# Designing a minibinder for an SseB N-terminal domain protein

The target is an SseB protein N-terminal domain-containing protein from Flavobacteriaceae, and the sequence shown may be just one domain of it.

Target sequence: MEWFGNKNPQLLKAGGTLANILKNYMGIFDKIFGSNKKSIEKNSENPNNTKLIELLEQYGKNQSQENYKKAFDEIVEGNSMLILPSINDGGMDDNWRTLEKESTLKLTSVFDIDGLSVLGVFTSPENLVEWTKKETQYTAMKSKDVIEFCQAQGIDRIVIDSDMPTMFVLERNRENIKTEVIKEDTQVTVGTPINPMAGELLKKLQSNFKKVSVIKEVYHYVMVRNNESILILGFVLDTYTDNSRAASINSVQNSMDGENLELPLEIFLLSDENWYKTVQGIEDSLIYKR

Starting binder, 86 residues: RRLEVTADGPRAAVMRVRDEDGRELARASLRYDPDRDRTILSLGGVPMFSTRPVGGVIEIHFDQDLTRDEVALLMRIQDRMADAMR

Folding the sequences together gives this model.
């Protein structure tokens, strides 16, 4: 009777067999998520930025909606690369062919601007050096892959070629979250929700608020306006800017995908001291405090 | 082939690829590990890479030798699963 099942030669080949299993899984997922294999075969040449740079220069000279869309479509669908300032403690920068096991890639151009997470990238190493004024390590990624990475990581904005003629800004779409500023003379009724948000949604919201540095407090209450009940998330921020407003909206949007609320949801910035005092007086309204 | 993404408890998701007969062909998982403060992407239970949350420094640790095209594919998989993690 052999008791060496764990010492089976197939297990000793598991390193190669493991690599084959992973290659098979990668192949299956590549058929689903692959970068348009038909398009890739047409673009088997090395990525280049000639078309992207031309479109960005055209947009820089004439910032029409048409020129914006042309540049955007090239970023999303084209065969272009973006340069990401980064440090890699492995062999990545030599040929950009492989990323070594146990190595780490750290992006060095991620910024917090009033709570808004911003990634800075460049269309060329020359533009990166012009921006940093020194030799700077980087990695290159296909422009479409940068977009998908930023979405997965919760980056709010991508700035291409900051302060250069080819500068281009990509923002998240926020059209699905209504925001209002209450005029001081508006007559409304506020109170505690009869049906407050489910505890699981509140925990998701709190988790996402914690990721946004500018958010101090968030209040949850109902407003009756024009005989309509509206669920409000009221935000107290360190500073009230377009960027902090966008960061607050994005944090809610990140939490609300797939959620169905009984009441319409609105976001209010509690910058008015009298309104802030009113909201503080609503029983059990505070749902997040930094 | 059919693709299904489901939540697998708090801060975790599983993606399954099935054939027309319902047999599982491939699986990916995305799971936050609070001890390491990292979100780990795995294929068939084998870690591929892990990332820090956006609220900190954006950092990618590679658990396998990966080509750039493989990293890009894994990022697409992660992006597809990210909403289920929230």
């Amino acid at each position: 009777m052999e008791w060496f099942g764990n010492k089976n030669p197939q297990l000793l080949k598991a390193g190669g067999t493991l690599a084959n299993i992973l290659k098979n899984y990668m192949g299956i997922f590549d058929k689903i998520f692959g970068s348009n294999k038909k398009s890739i075969e047409k673009n088997s040449e090395n990525p280049n930025n000639t078309k992207l740079i031309e479109l960005l220069e055209q947009y820089g000279k004439n910032q029409s909606q048409e020129n914006y869309k042309k540049a955007f479509d090239e970023i999303v669908e084209g065969n272009s690369m973006l340069i990401l300032p980064s440090i890699n403690d492995g062999g990545m920068d030599d040929n950009w062919r492989t990323l070594e096991k146990e190595s780490t890639l750290k992006l060095t151009s991620v910024f917090d601007i009033d709570g808004l997470s911003v990634l800075g990238v460049f269309t060329s190493p020359e533009n990166l050096v012009e921006w940093t004024k020194k030799e700077t390590q980087y990695t290159a990624m296909k422009s479409k892959d940068v977009i998908e990475f930023c979405q997965a990581q919760g980056i709010d904005r991508i700035v291409i070629d900051s302060d250069m003629p080819t500068m281009f800004v990509l923002e998240r779409n926020r059209e699905n979250i209504k925001t209002e500023v209450i005029k001081e003379d508006t007559q409304v009724t506020v109170g505690t929700p009869i049906n407050p948000m489910a505890g699981e949604l509140l925990k998701k919201l709190q988790s996402n608020f914690k990721k946004v540095s500018v958010i101090k407090e968030v209040y949850h209450y109902v407003m009756v306006r024009n005989n309509e009940s509206i669920l409000i998330l009221g935000f107290v921020l360190d500073t009230y800017t377009d960027n902090s407003r966008a960061a607050s909206i994005n944090s809610v949007q990140n939490s609300m995908d797939g959620e169905n609320l009984e009441l319409p949801l609105e976001i209010f910035l509690l910058s008015d001291e009298n309104w802030y005092k009113t909201v503080q007086g609503i029983e059990d309204s505070l749902i997040y405090k930094r | 082939r059919r693709l299904e993404v489901t939540a697998d408890g708090p801060r975790a998701a599983v993606m399954r690829v099935r054939d027309e007969d319902g047999r599982e062909l491939a699986r990916a998982s995305l799971r936050y590990d609070p001890d390491r403060d990292r979100t780990i992407l795995s294929l068939g239970g084998v870690p591929m890479f892990s990332t820090r949350p956006v609220g900190g420094v954006i950092e990618i640790h590679f658990d396998q030798d990966l080509t750039r095209d493989e990293v890009a594919l894994l990022m697409r998989i992660q992006d597809r699963m990210a909403d289920a993690m929230r």

The target's site includes a largely hydrophobic helical stretch from Leu18 to Phe33, an extended segment from Leu99 to Leu107, and a helix running from Asp145 to Gln153. The binder meets it with a six-stranded sheet and one helix. All structures and binding outcomes here are computed predictions, not measurements.

Each trial changes the working design, meaning the best binder so far, and is compared with it.

## Trial 1

What happens with p.His61Arg in strand 6 and p.Gln78Trp in the helix?

Result: The pair is predicted to improve binding, and both changes enter the working design. His61 hydrogen-bonds to the target's Glu102 and Thr104, whereas arginine forms a salt bridge with Glu102. Tryptophan rests against the target's Ala152, which glutamine only grazes. Charge pairing and added nonpolar contact could both contribute.

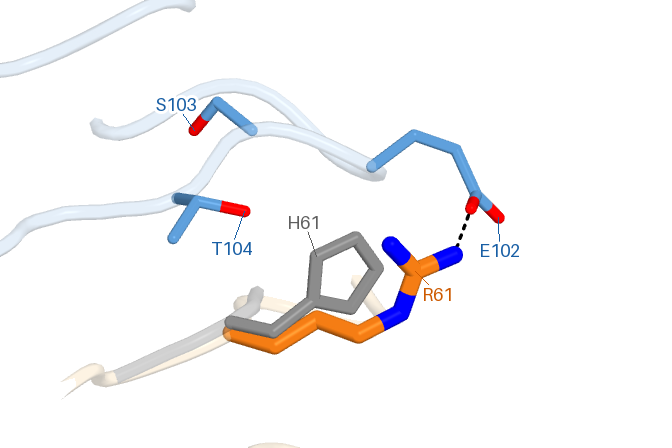
Position 61 (p.His61Arg) is shown with the old side chain in gray, the new one in orange and target Glu102, Ser103 and Thr104 in blue. These views use one predicted model apiece and draw its polar contacts as dashes; the text follows the consensus of the predictions, so the two can differ.

## Trial 2

How does the binder fare with p.Leu66Arg in the loop before the helix and p.Leu73Val within the helix?

Result: It is predicted to bind far worse, and neither change is kept. In the working design, Leu66 shares a backbone hydrogen bond with the target's Leu99, and Leu73 lies against the target's Met26, Phe29, Asp30 and Phe33. The variant cannot be placed reliably on the target, so no new contacts explain the loss.

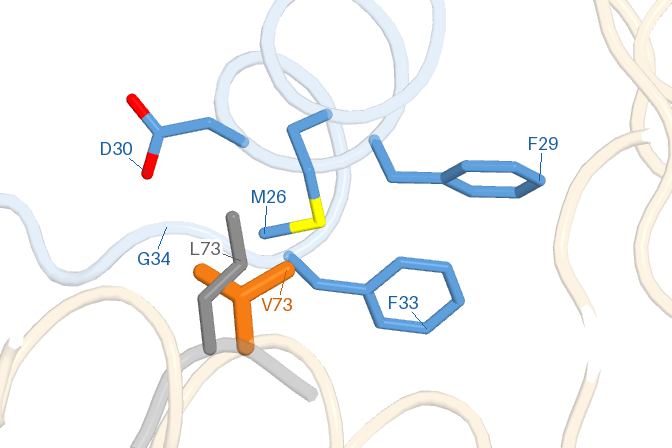
The p.Leu73Val change is shown with target Met26, Phe29, Asp30 and Phe33.

## Trial 3

What follows from p.Leu43Lys in strand 4, p.Arg52Tyr in strand 5 and p.Leu74Lys in the helix?

Result: These are expected to hurt greatly and are discarded. Leu43 touches the target's Tyr25, Met26 and Phe29, Leu74 touches Met26, and Arg52 has no consistent partner. No dependable binding pose emerges for the variant. Burying charged lysines against a hydrophobic surface is a plausible cause.

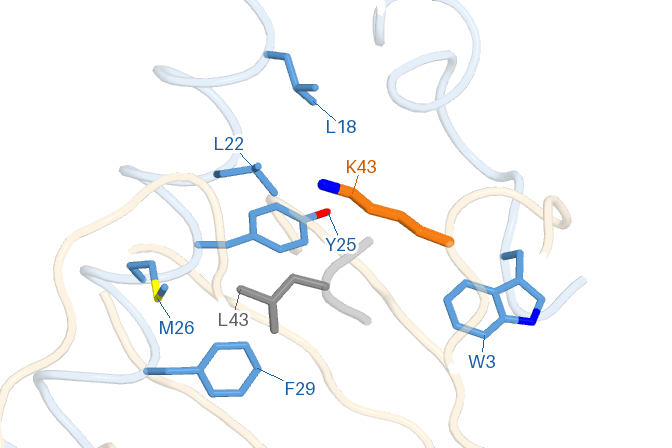
The p.Leu43Lys variant is overlaid on the working design's pose, beside target Tyr25, Met26 and Phe29.

## Trial 4

What do p.Arg1Gln at the N-terminus and p.Ala72Gly in the helix do?

Result: They are predicted to impair binding and are dropped. Glutamine removes a like-charge pairing with the target's Lys31 and brushes its Leu22 and Met26. Both alanine and glycine only skim the target's Asp145. The binder shifts, and its Leu3 and Met15 lose hydrophobic contacts. Glycine may loosen the helix, though neither change is tested alone.

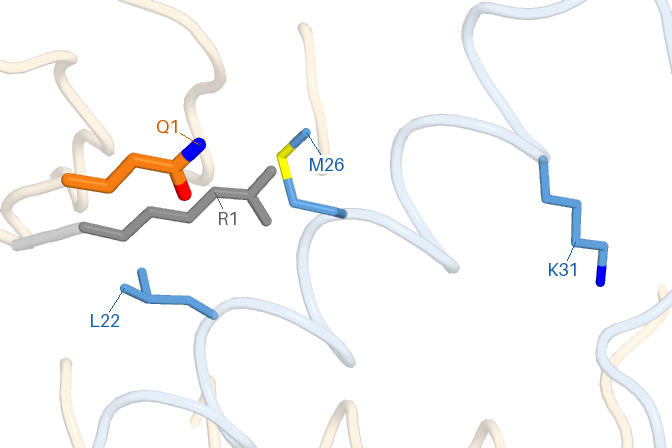
Target Leu22, Met26 and Lys31 are drawn with p.Arg1Gln.

## Trial 5

What is the effect of p.Pro53Arg in strand 5 with p.Arg86Thr at the C-terminus?

Result: The combination is predicted to boost binding and is carried forward. Proline has no lasting target contact, while the long, polar Arg53 reaches the target's Ser117 with a hydrogen bond. Position 86 exchanges a hydrogen bond to the target's Asp257 backbone for one from its own backbone to the target's Ser207. Either could account for the gain.

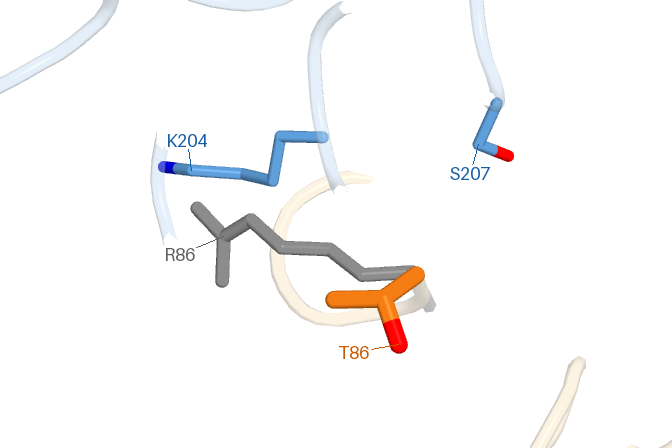
The p.Arg86Thr change is shown near target Lys204 and Ser207, with the earlier binder overlaid on the variant's pose.

## Trial 6

Where do p.Glu59Lys in strand 6 and p.Met85Tyr near the C-terminus lead?

Result: Predicted binding is about the same, so the working design stands. Lysine keeps glutamate's contact with the target's Lys106 but loses Thr104. Tyrosine gives up methionine's faint contact with the target's Lys204. The charge at position 59 appears to matter little.

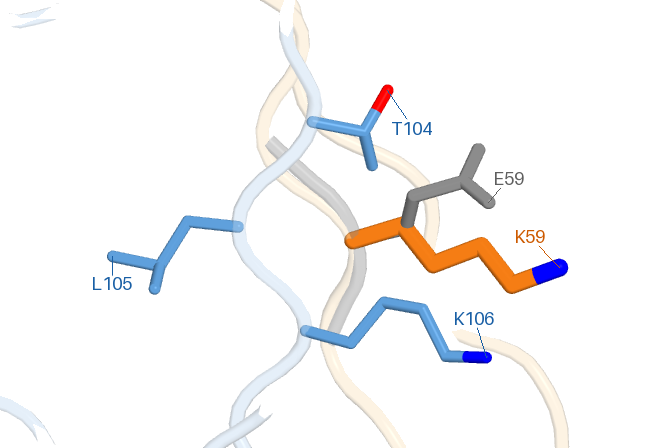
Target Thr104, Leu105 and Lys106 appear beside p.Glu59Lys.

## Trial 7

What comes of p.Arg1Gln, p.Leu25Val in strand 3 and p.Ile58Ser in strand 6?

Result: The variant is predicted to bind much worse and is set aside. Gln1 leaves the target's Lys31 and grazes Ile28 and Ile32, while Val25 makes firmer contact with Ile28 than leucine does. Ser58 retains the backbone hydrogen bond to the target's Leu107 and touches that residue, but loses isoleucine's contacts with Val110 and Phe149. A small polar side chain probably fills this hydrophobic spot poorly.

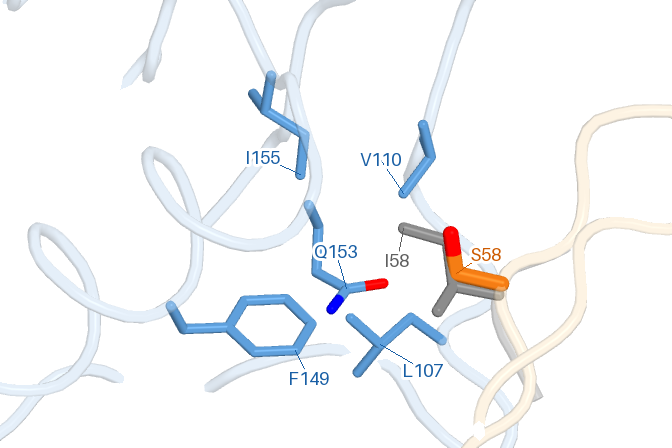
The p.Ile58Ser change is shown among target Leu107, Val110 and Phe149.

## Trial 8

How do p.Glu24Asp in a loop and p.Leu73Val in the helix affect the design?

Result: Binding is expected to be essentially unchanged, and neither is adopted. Position 24 has no stable target contact with either side chain. Val73 meets the target's Asn24 and Ile28 in place of Phe29, Asp30 and Phe33. Since valine is tolerated here, p.Leu66Arg becomes the likelier cause in trial 2, although the working design differs.

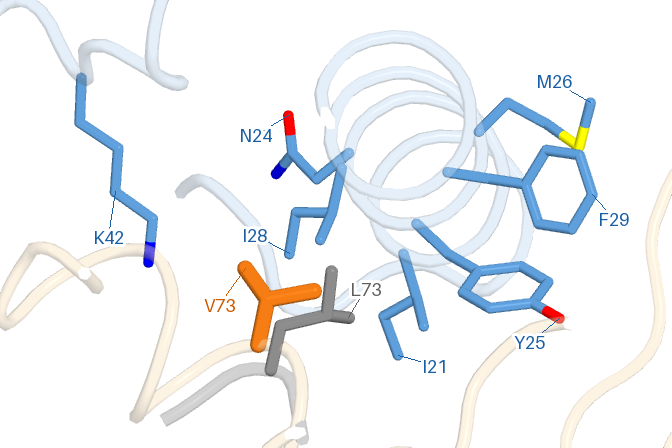
Target Asn24, Ile28 and Phe29 are among the residues drawn with p.Leu73Val.

## Trial 9

What happens with p.Leu25Ala in strand 3 and p.Leu74Val in the helix?

Result: They are predicted to diminish binding and are not retained. Ala25, like leucine, makes only slight contact around the target's Ile28. Val74 hardly reaches the target's Met26, which leucine contacts well. Shorter side chains may leave gaps at the interface or within the binder.

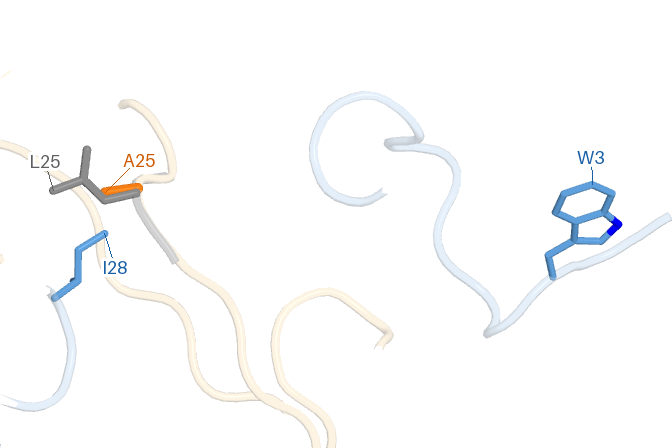
The p.Leu25Ala change is shown with target Trp3 and Ile28.

## Trial 10

What do the loop changes p.Gln64Leu, p.Leu66Gly and p.Met85Glu bring?

Result: They are expected to hurt severely, and the working design stays. Position 64 still touches the target's Leu22, position 66 keeps its backbone bond to the target's Leu99, and position 85 loses only a marginal contact with the target's Lys204. These contacts do not explain so large a drop. Together with trial 2, it suggests that Leu66 supports the loop's shape.

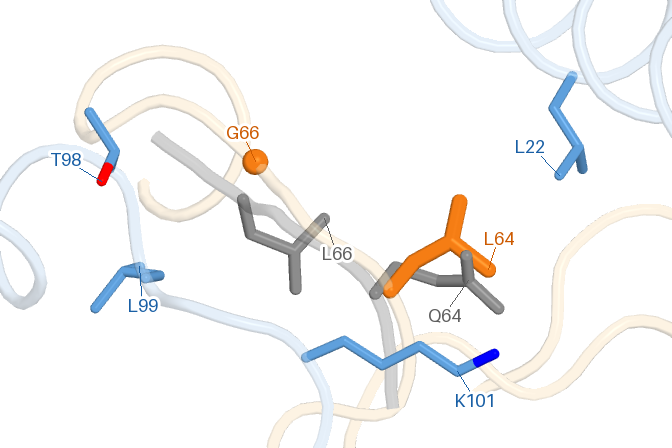
Both p.Gln64Leu and p.Leu66Gly are shown with target Leu22, Thr98, Leu99 and Lys101.

## Trial 11

What is the outcome of p.Arg1Met with p.Met15Leu in strand 2?

Result: Predicted binding holds steady, and the changes are left out. Met1 replaces the like-charge pairing with the target's Lys31 with a contact to Ile32. Leu15 keeps the target's Phe29 but loses Phe33. The effects may be small or may cancel.

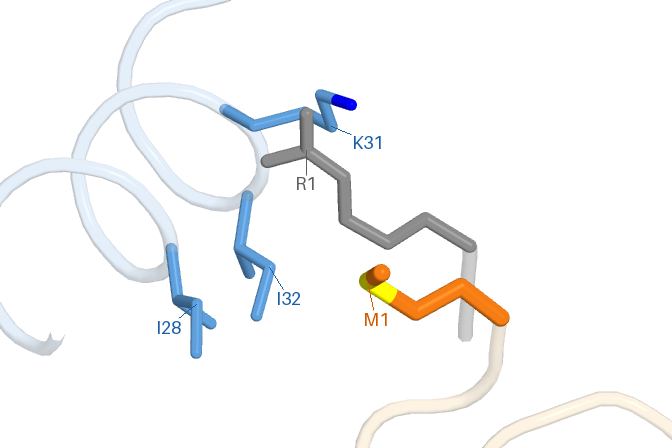
Target Ile28, Lys31 and Ile32 are drawn with p.Arg1Met.

## Trial 12

How does the design respond to p.Arg53Thr in strand 5 and p.Trp78Asn in the helix?

Result: It is predicted to bind worse, so Arg53 and Trp78 remain. Threonine loses the hydrogen bond to the target's Ser117. Tryptophan both lies against the target's Ala152 and hydrogen-bonds to its backbone, whereas asparagine only brushes Ala152 and Gln153. Reach seems useful at one or both positions.

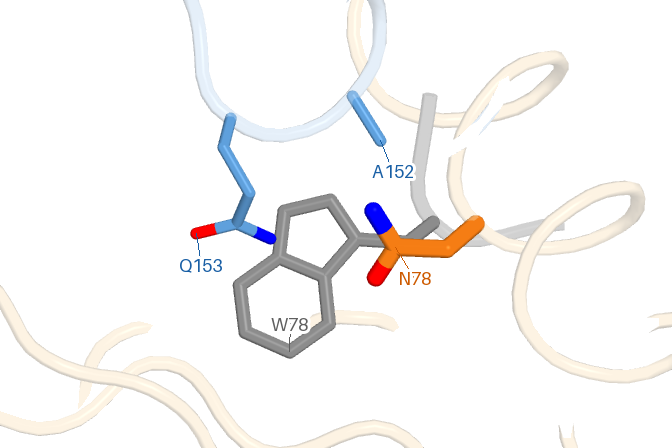
The p.Trp78Asn change is shown beside target Ala152 and Gln153.

## Trial 13

What results from p.Met75Trp, p.Ile77Leu and p.Asp79Lys, all in the helix?

Result: The set is expected to help, and all three join the working design. Trp75 keeps methionine's contacts with the target's Phe149 and Ala152 and extends to Glu148 and Gln153. Position 77 still meets the target's Phe29 and Phe33, and position 79 its Gln151 and Ala152. The binder's Arg76 gains a salt bridge with the target's Glu148. The broad tryptophan ring is a plausible contributor, but its effect is not isolated.

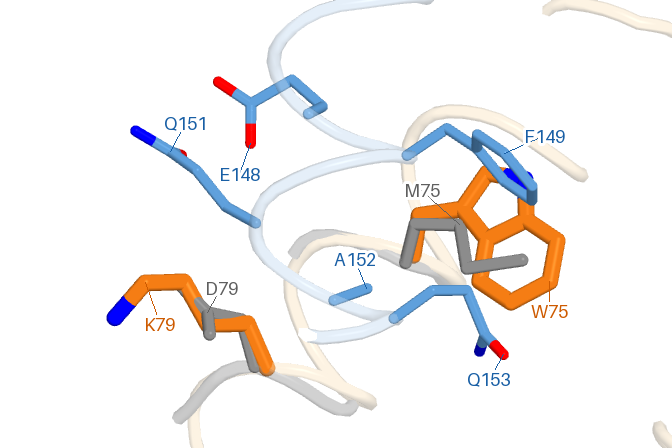
Target Glu148, Phe149, Gln151, Ala152 and Gln153 are shown with p.Met75Trp and p.Asp79Lys.

## Trial 14

What about p.Met15Leu in strand 2, p.Gly44Pro in a loop and p.Glu70Gln in the helix?

Result: Little difference in binding is predicted, and none is kept. Leu15 preserves contact with the target's Phe29 and Phe33, Pro44 sits closer against its Tyr25, and Gln70 still touches its Met26. As in trial 11, leucine appears an adequate substitute for Met15.

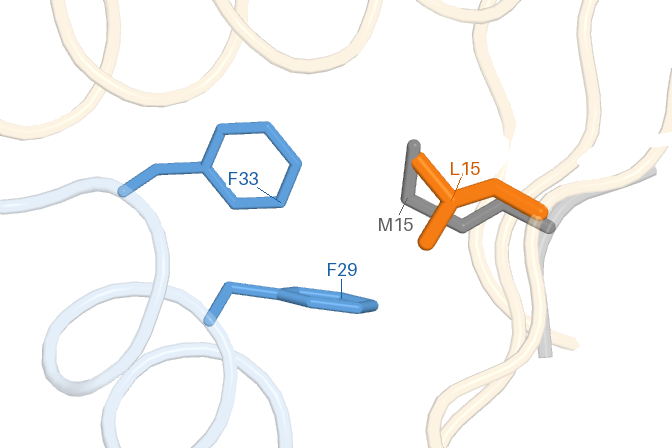
The p.Met15Leu change is shown with target Phe29 and Phe33.

## Trial 15

What follows from p.Ile60His and p.Phe62Gln, both in strand 6?

Result: The pair is predicted to impair binding and is dropped. Backbone hydrogen bonds to the target's Glu102, Ser103 and Leu105 persist, but His60 loses isoleucine's side-chain contact with Leu105. Gln62 keeps the target's Leu99, adds a hydrogen bond to its backbone and touches Glu100 and Lys101. The binder nevertheless shifts, and its Leu3 and Met15 leave the target's Phe33. The original hydrophobic side chains may help seat the strand.

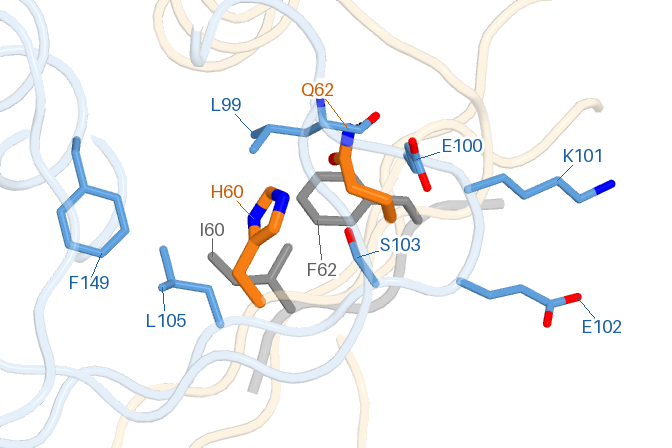
Both p.Phe62Gln and p.Ile60His are shown along target Leu99 to Ser103 and Leu105.

## Trial 16

What do p.Met48Val in strand 5 and p.Thr86Arg at the C-terminus do?

Result: They are predicted to diminish binding, leaving the working design as it is. The binder moves, and Val48 meets the target's Ile32 instead of Leu22. Arg86 trades the hydrogen bond with the target's Ser207 for a salt bridge with Glu200. That bridge apparently does not offset the shift, in which the binder's Leu3 and Met15 lose the target's Phe33.

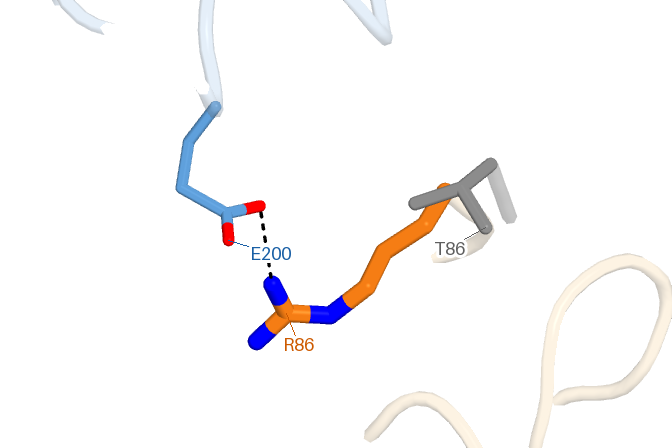
The p.Thr86Arg change is shown with target Glu200.

## Trial 17

How does the binder fare with p.Glu59Asp and p.Phe62Leu in strand 6 and p.Arg80Gln in the helix?

Result: It is predicted to bind worse, and the changes are discarded. Asp59 keeps the target's Lys106 but loses Thr104. Leu62 preserves phenylalanine's contact with the target's Leu99 and its backbone bonds. Gln80 loses arginine's contact with the target's Phe33 and only grazes Tyr25. The pose shifts again, pulling the binder's Met15 off the target's Phe29 and Phe33, and no single change can be blamed.

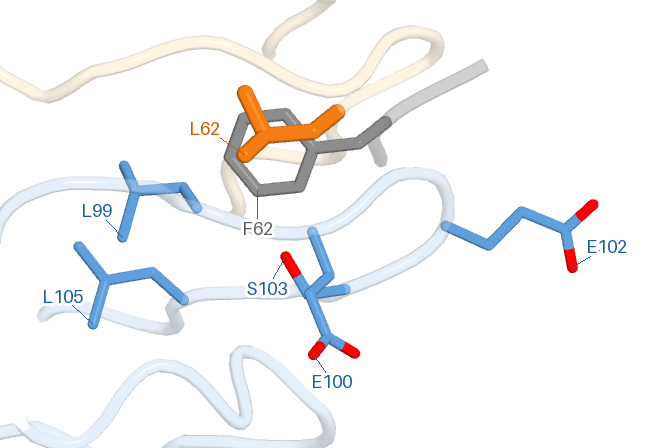
Target Leu99, Glu102 and Ser103 are among the residues drawn with p.Phe62Leu.

## The overall best design

The design from trial 13 is predicted to bind far better than the starting binder, with a confidently modelled interface. It carries p.Pro53Arg, p.His61Arg, p.Met75Trp, p.Ile77Leu, p.Gln78Trp, p.Asp79Lys and p.Arg86Thr. In this model, Arg53 hydrogen-bonds to the target's Gln153 backbone, and Arg61's earlier salt bridge is not evident.

Final sequence: RRLEVTADGPRAAVMRVRDEDGRELARASLRYDPDRDRTILSLGGVPMFSTRRVGGVIEIRFDQDLTRDEVALLWRLWKRMADAMT

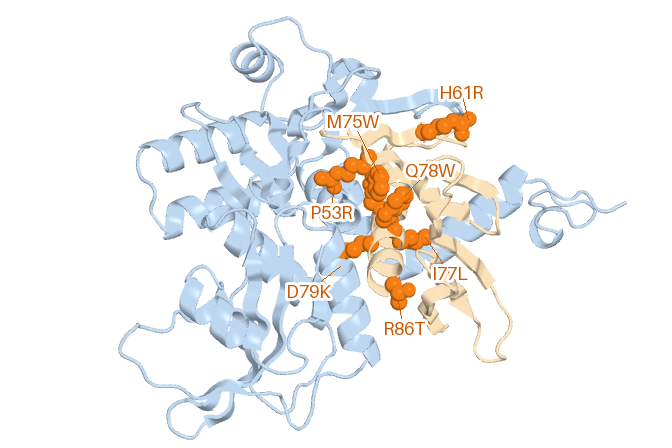
The final complex shows the target in pale blue, the binder in pale orange and side chains that differ from the start as orange spheres.

## What does this target want from a binder?

The predictions favor hydrophobic side chains at binder positions 3, 15, 17, 43, 48, 73, 74 and 77, covering the target's surface from Leu22 to Phe33. They also favor a strand paired by backbone hydrogen bonds with the target's Glu102 to Leu107, carrying nonpolar Ile58, Ile60 and Phe62 and followed by Leu66. Against the target's Glu148 to Gln153, the best model places broad tryptophans at 75 and 78, with long, positively charged side chains at 53, 76 and 79.

Because changes come in groups, these preferences are inferences. The predictions argue against lysines on the hydrophobic face, polar replacements at 58, 60 and 62, arginine or glycine at 66, and shorter side chains at 74 or 78. New polar contacts seem a poor trade when the binder slips off the target's Phe29 and Phe33.